Biochemist: The surface this nanobody covers is a mostly helical face of a plasmid stabilization system protein from Collinsella, along with some adjoining loop.

The target is: MKRSRLPTTSRHVMAYKVIETDAVRDELVRTLDYLEFVLFESSFAKKLAGAYLEFLGNIKSFPAMCPEARDSRLRAAGYRKASLLGYVVLYLVKGDTVAVVHLFHQSQDYAQLV

The starting binder is: EVQLVESGGGLVQAGGSLRLSCAASGFTVSSAVMDWYRQAPGKQRVVVASINRSGGTYYSNSVKGRFTISRDNAKNTVYLQMNSLKPEDTAVYYCAAFLFDTITLTQSDYWGQGTQVTVSS

Modelled complex:
């Protein structure tokens, strides 16, 4: 709810610094390992890895491109949600930094896990 | 090896149009995220437009509705169509490519040398 309004008519925009938390990296690696070594879906694992990396590049340039989270608590905290091939990535935009904080399967009750 | 060569820059009157080209070699443009950036004199380099691997496009607010990014996979070339040009669009325009290594979970960045666009009043 606390919002800083920028009155400036800023003349240039820089790429954002993208930071991944340890949590999102661990969640990504576990997901890719499960897909590849438990489900034997190595082609899909590769596609998901590519989609995730592409997403990181996209939000560096266009951090507000994904919608706010629909869960009221997450939205109030400023979370945005990207959908990647059946997975949800949660991130925050703070100043010139984008923090990528979680990756969950869309079927998980991820609002309770954050 | 990866190369990006921009062309199509030049001098144009306000309200005019230009089309920039970025010819790529060493990779397939549809396998990368392709961006256009610009750097005005004394300013920082900023993103203008992006086309992702699936063909989705994104634009900065300053150019939305006036500029269009596209690609021609057969020519391995990305374009920036610039319409309704304004003096504030004067800048060096850079093509950028972001390639992905899904084994190491890393991204590699490649940049062209830039092409000058000058918009006169």
């Amino acid at each position: 709810m606390k919002r800083s309004r920028l009155p400036t008519t800023s003349r240039h925009v820089m790429a954002y610094k993208v930071i991944e938390t340890d949590a999102v990296r661990d969640e990504l690696v576990r997901t890719l390992d499960y897909l590849e070594f438990v489900l034997f879906e190595s082609s899909f694992a590769k596609k998901l890895a590519g989609a995730y990396l592409e997403f990181l590049g996209n939000i560096k340039s266009f951090p507000a491109m994904c919608p706010e989270a629909r869960d009221s608590r997450l939205r109030a905290a400023g979370y945005r949600k990207a959908s990647l091939l059946g997975y949800v990535v949660l991130y925050l935009v703070k100043g010139d930094t984008v923090a990528v904080v979680h990756l969950f399967h869309q079927s998980q009750d991820y609002a309770q896990l954050v | 090896e990866v190369q990006l060569v921009e062309s199509g820059g030049g001098l144009v009157q306000a309200g005019g149009s230009l089309r920039l080209s970025c010819a790529a070699s060493g990779f397939t443009v549809s396998s990368a995220v392709m961006d256009w950036y610009r750097q005005a004199p004394g300013k920082q380099r900023v993103v203008v437009a992006s086309i992702n691997r699936s063909g989705g496009t994104y634009y900065s607010n300053s150019v939305k509705g006036r500029f269009t990014i596209s690609r021609d996979n057969a020519k391995n070339t990305v374009y920036l169509q610039m319409n309704s040009l304004k003096p504030e669009d004067t800048a060096v325009y850079y093509c950028a490519a972001f390639l992905f290594d899904t084994i190491t979970l890393t991204q590699s960045d490649y940049w062209g040398q830039g092409t000058q666009v000058t918009v006169s009043s």

How do they meet?

Structural biologist: The structures are computed, not measured, so every binding effect is a prediction. Numbering is sequential along each chain, not an antibody scheme. The binder's V33, N52, R53 and F100 surround target E54, its V47, S50 and Y58 gather around target F62, and its L105 reaches target L32.

Biochemist: Would the binder mutations F100K and T106R tighten or loosen the grip on the target?

Structural biologist: Loosen it greatly, by prediction. In CDR3, F100 lies against target L53 and E54, while T106 grazes L53. The variant has no reliable pose. Two positive charges may suit that leucine's surroundings poorly, but their effects can't be separated.

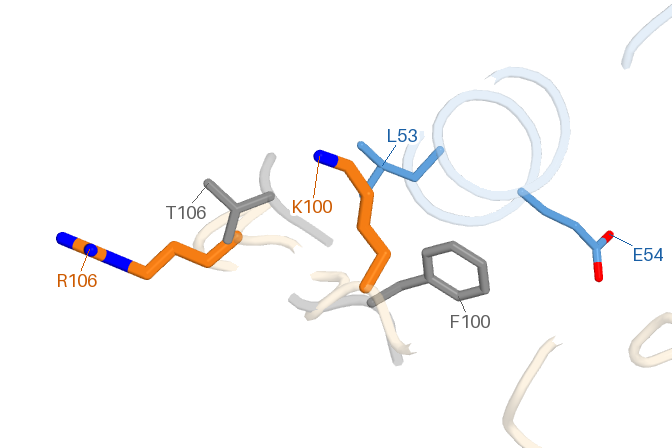
F100K and T106R overlaid on the earlier pose, with old side chains gray, new ones orange, and target L53 and E54 blue. The close-ups each come from a single predicted structure, whose polar contacts are dashed; only those that persist from model to model count as bonds in the text.

Biochemist: I need a binder at least as good as the running best, still the starting design. Does F100V with D101K clear that bar?

Structural biologist: No, it is predicted to fall far short. Valine shrinks the side chain covering target L53 and E54, and lysine reverses the charge of D101, which only brushes L53. Either could explain why the binder finds no convincing placement.

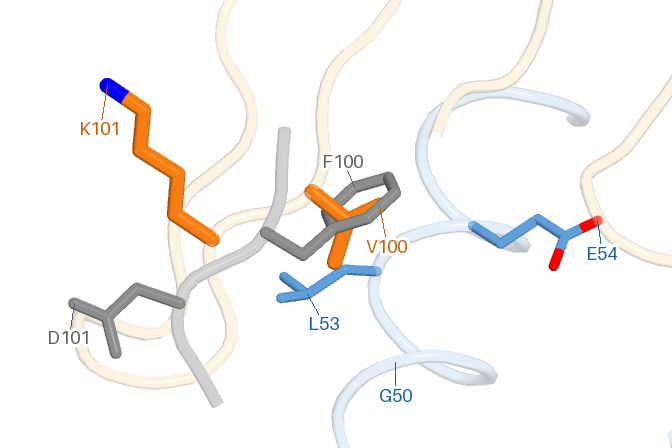
F100V and D101K with target G50, L53 and E54.

Biochemist: Does Y59M leave binding unchanged?

Structural biologist: No, predicted binding goes down. Y59 in CDR2 hardly reaches target F62, yet with methionine the pose becomes uncertain. So faint a contact doesn't explain the loss.

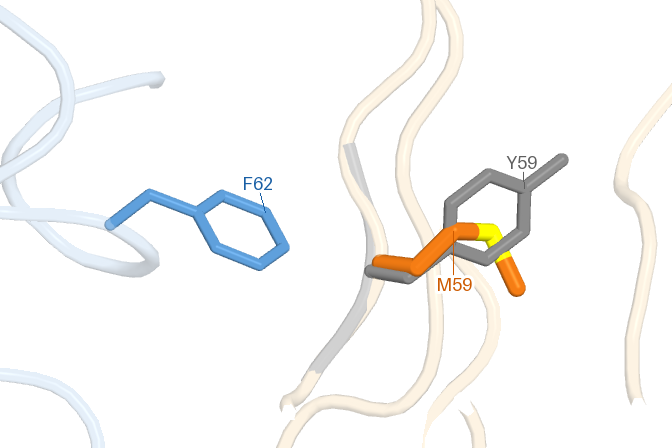
Y59M overlaid on the earlier pose, beside target F62.

Biochemist: What is your verdict on F100I: a help, a hindrance, or neither?

Structural biologist: A large help to predicted binding, and it becomes the running best. Phenylalanine rests on target L53 and E54, whereas isoleucine rests on G50 and L53. The pose shifts, and the backbone of binder L105 gains a hydrogen bond to target R25. A compact, branched hydrophobic side chain may let the loop settle better against the helix.

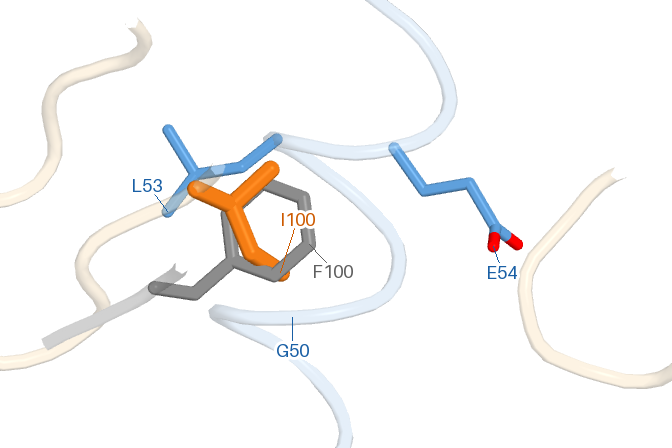
F100I with target G50, L53 and E54.

Biochemist: Will adding Y58S and D109Y let the binder engage the target more strongly?

Structural biologist: No, much less strongly in the prediction, with no dependable pose. Serine removes the CDR2 ring lying against target F62 and M65, and tyrosine removes the CDR3 charge that forms a salt bridge with target K60. Either loss could be costly.

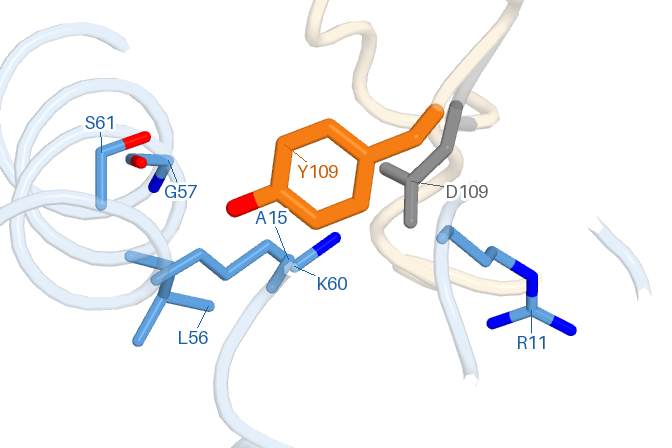
D109Y overlaid on the earlier pose, near target L56, G57, K60 and S61.

Biochemist: Would L105W with D109Q tighten or loosen the grip?

Structural biologist: It is expected to loosen it sharply. Binder L105 sits against target L32, where tryptophan may be too bulky, and neutral glutamine can't keep the salt bridge to target K60. No clear pose emerges to test either idea.

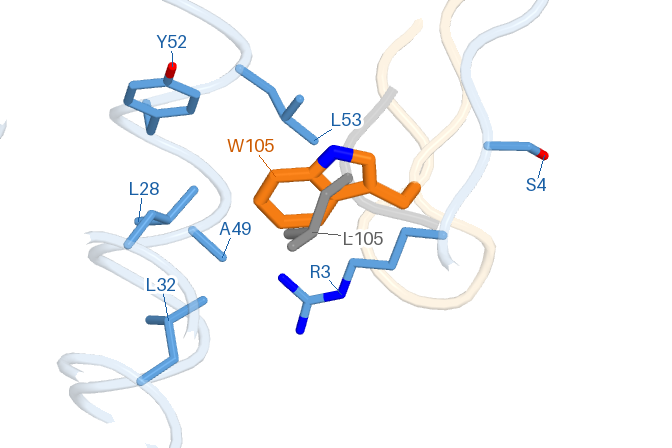
L105W with target residues including L28, L32, A49 and L53.

Biochemist: Does R53W with Y58A at least match the running best?

Structural biologist: No, its computed binding falls far short, and its placement is unresolved. R53 in CDR2 packs against target G50 and E54 and hydrogen-bonds to the G50 backbone. It also holds E54 through a salt bridge and a hydrogen bond from its own backbone. Tryptophan gives up the charge, while alanine strips the ring from target F62 and M65, so both are suspects.

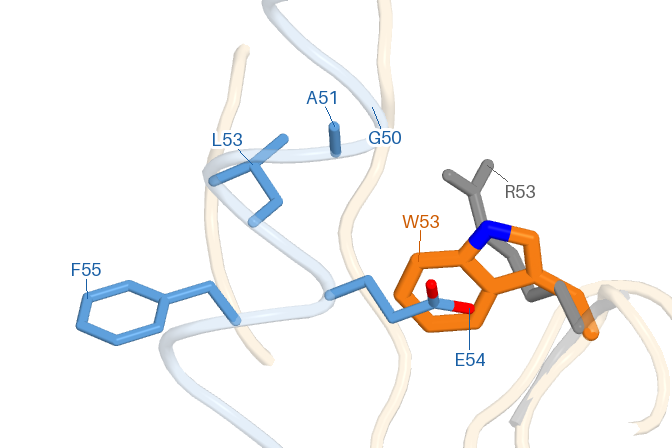
R53W overlaid on the earlier pose, near target G50, A51 and E54.

Biochemist: Does N52L with Q107S leave binding unchanged?

Structural biologist: No, modelled binding drops steeply, and no pose is trustworthy. Binder N52 lies against target E54, and binder Q107 hydrogen-bonds to the backbone of target G57. Leucine may be a poor neighbour for a carboxylate, or serine too short to make that bond.

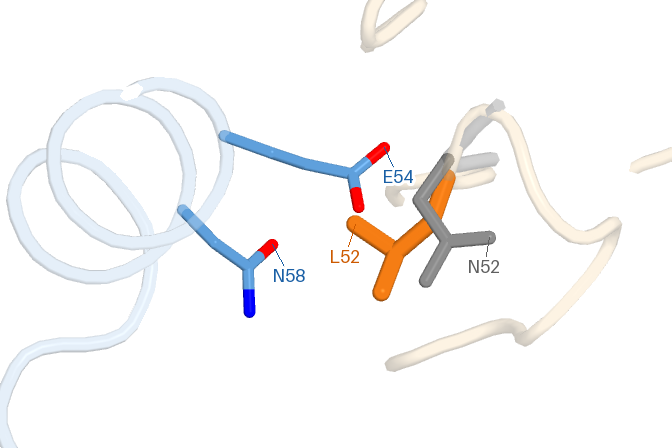
N52L with target E54 and N58.

Biochemist: Is D101L a help, a hindrance, or neither?

Structural biologist: A major hindrance, by prediction. The aspartate only skims target L53, and the leucine variant has no settled pose, so contacts say little. Perhaps the loop needs a polar residue here.

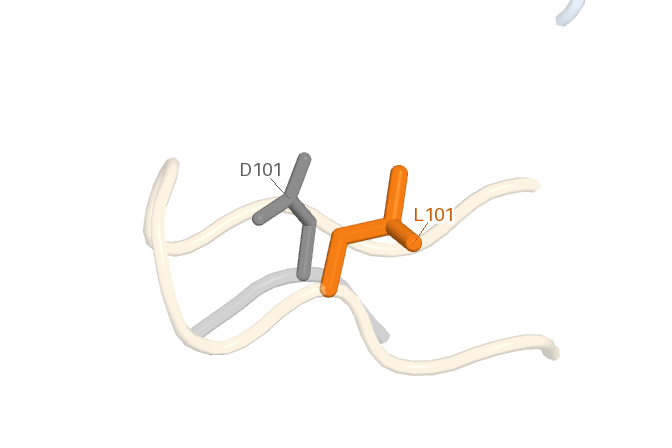
D101L, with no target residue close enough to be drawn.

Biochemist: Will I100Y with D109W let the binder engage more strongly?

Structural biologist: No, far less strongly, as computed. Tyrosine puts a ring where isoleucine fits against target G50 and L53, and tryptophan forfeits the salt bridge to target K60. Crowding and lost charge are both plausible, though the variant can't be placed reliably.

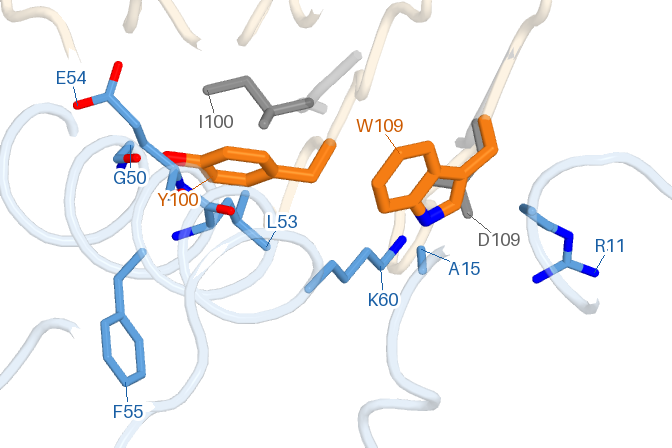
I100Y and D109W overlaid on the earlier pose, near target G50, L53, E54 and K60.

Biochemist: Would D35S with D101N tighten or loosen the grip?

Structural biologist: Tighten it, the prediction says, so both join F100I in the running best. In CDR1, serine keeps the hydrogen bond that D35 makes to target S61, and N101 grazes target L53 as the aspartate does. Elsewhere, binder F98 gains packing against target K60. Shedding negative charge while staying polar may lower the cost of leaving water, but neither mutation can take the credit alone.

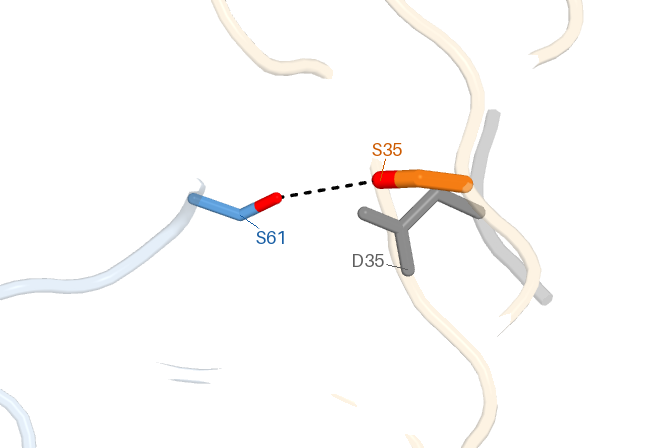
D35S with target S61.

Biochemist: Does R53L with I100F clear the bar set by that running best?

Structural biologist: No, it is predicted to fall short. Leucine keeps the packing and backbone hydrogen bond with target E54, but loses the salt bridge and the contacts with target G50. Phenylalanine at 100 trades target G50 for E54. Binder Q107 also gives up its current hydrogen bond to target K60, bonding to the target's G57 backbone and packing against its L56. The reversal at 100 probably contributes, so the cost of R53L itself is unclear.

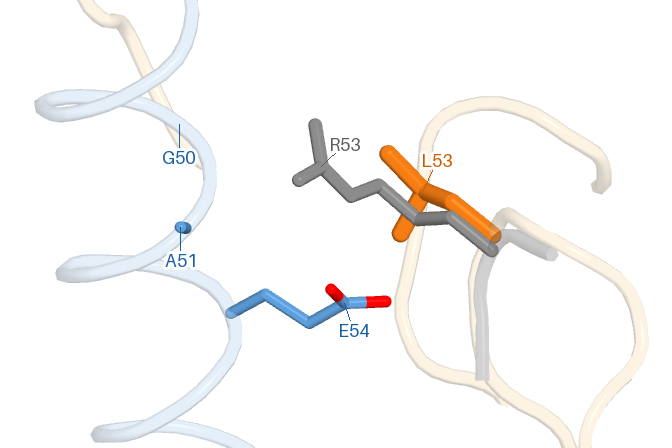
R53L with target G50, A51 and E54.

Biochemist: Does Y58R leave binding unchanged?

Structural biologist: No, expected binding falls a long way, with no credible pose. This time binder Y58 changes alone, which suggests that target F62 and M65 prefer an aromatic ring to a flexible, charged side chain.

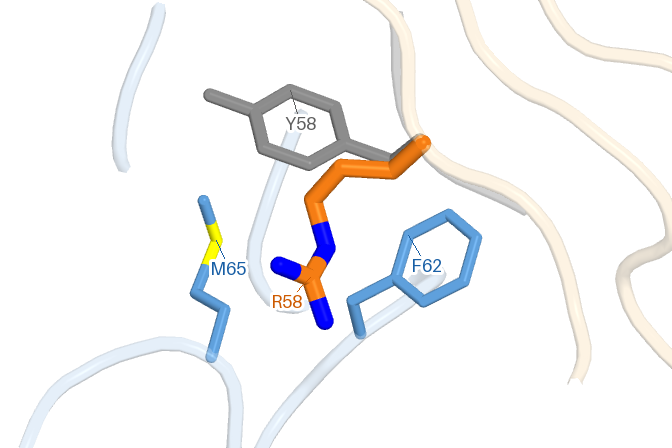
Y58R overlaid on the earlier pose, beside target F62 and M65.

Biochemist: And your verdict on L105D: help, hindrance, or neither?

Structural biologist: A severe hindrance to predicted binding. Leucine contacts target L32 while its backbone bonds to target R25, and with aspartate the pose is undetermined. An acid might seem attractive near arginine, but that bond uses the main chain, and the side chain probably needs to stay hydrophobic.

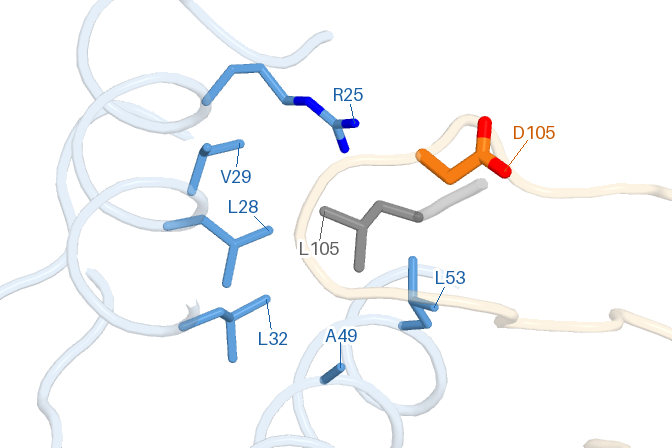
L105D overlaid on the earlier pose, near target R25, L28, V29 and L32.

Biochemist: Will R53Y with T102D let the binder engage more strongly?

Structural biologist: No, it is modelled to engage much less strongly. Tyrosine keeps most of arginine's contacts and adds a hydrogen bond to the backbone of target A51, but loses the salt bridge to target E54. Binder T102 rests on target A49, whereas aspartate only brushes target K46 and L53. Binder S54 gains hydrogen bonds to target E54, while binder I100 and D109 lose packing on target G50 and K60, respectively. The new bonds apparently don't repay the losses.

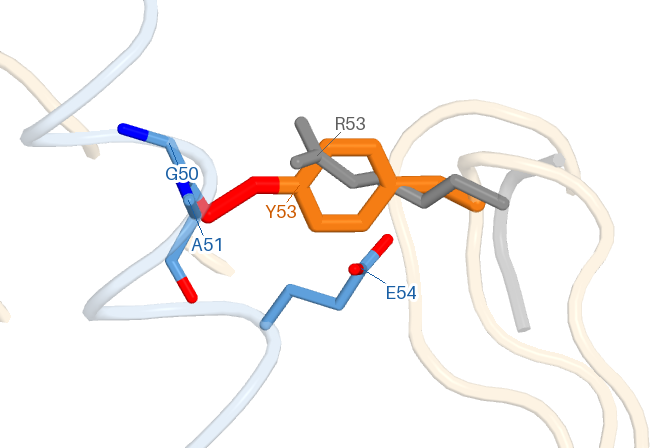
R53Y with target G50, A51 and E54.

Biochemist: Would R53K with N101I tighten or loosen the grip?

Structural biologist: Loosen it greatly, by prediction, leaving no firm pose. Lysine replaces the arginine that holds target G50 and E54, and isoleucine makes position 101, scarcely in contact with target L53, hydrophobic. That echoes D101L, but this pair can't assign blame.

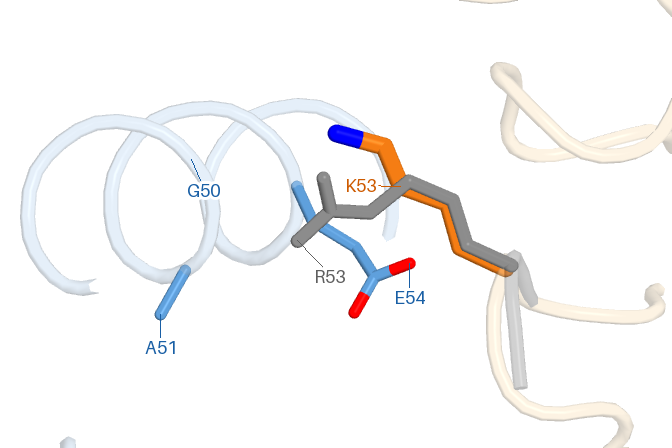
R53K overlaid on the earlier pose, near target G50, A51 and E54.

Biochemist: Is R53K alone at least as good as the running best?

Structural biologist: No, its predicted binding falls far short, and its pose is uncertain. Positive charge alone seems insufficient. Arginine's broad guanidinium group may be what links the target's G50 backbone and E54, though the contacts don't explain why the design carrying leucine here suffers less.

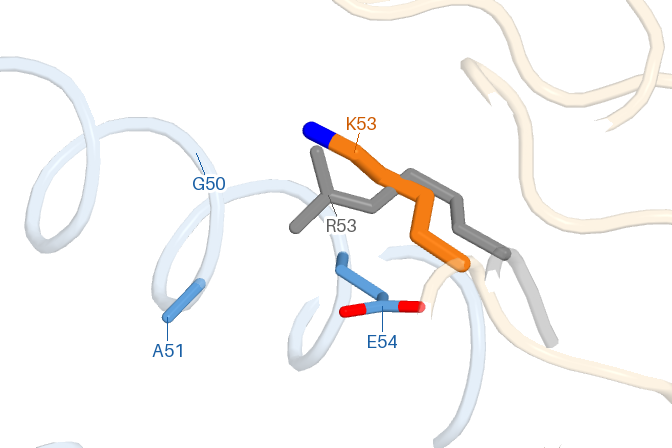
R53K with target G50, A51 and E54.

Biochemist: Does S54G with Q107V leave binding unchanged?

Structural biologist: No, computed binding goes up, and both are kept. Binder S54 has no lasting target contact, and glycine just grazes target E54. Valine exchanges glutamine's hydrogen bond to target K60 for packing against target L53 and L56. Binder V33 gains target N58, binder Y37 gains target M14, binder I100 moves from target G50 to E54, and binder F98 loses target G57. Covering the leucines is a plausible benefit, but glycine may also let CDR2 adjust.

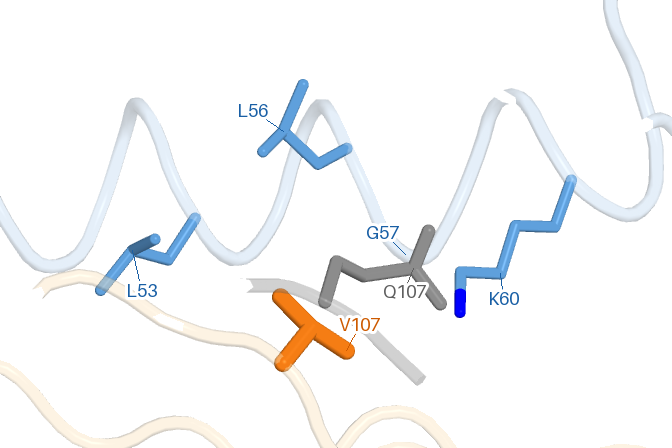
Q107V with target L53, L56, G57 and K60.

Biochemist: Which design ranks highest overall?

Structural biologist: The one carrying D35S, S54G, F100I, D101N and Q107V. It has a confidently modelled interface and is predicted to bind far better than the start.

Its sequence is: EVQLVESGGGLVQAGGSLRLSCAASGFTVSSAVMSWYRQAPGKQRVVVASINRGGGTYYSNSVKGRFTISRDNAKNTVYLQMNSLKPEDTAVYYCAAFLINTITLTVSDYWGQGTQVTVSS

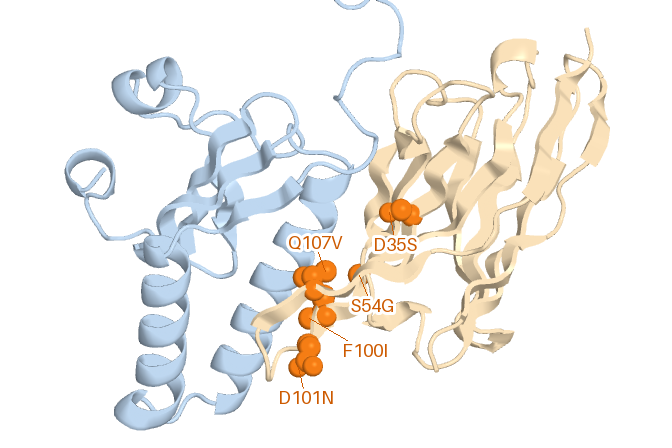
The whole final complex, with the target pale blue, the binder pale orange, and side chains that differ from the start as orange spheres.

Biochemist: So what does this target want from a binder?

Structural biologist: The predictions favor hydrophobic CDR3 side chains of moderate size over the target's helical leucines: I100 on target L53, L105 on target L32, and V107 on target L53 and L56. In CDR2 they favor arginine at 53 for target G50 and E54, and tyrosine at 58 for target F62 and M65. The binder's framework extends the interface, with Y37, R45 and V46 on target M14, and V47 on target S61 and F62.

They also favor aspartate at binder position 109 facing target K60, neutral polar residues at 35 and 101, and glycine at 54, although these choices, like V107, rest on paired mutations. On the binder, the things to avoid are a ring at 100, a charged replacement at 58 or 105, a hydrophobic residue at 101, methionine at 59, and even the conservative swap to lysine at 53.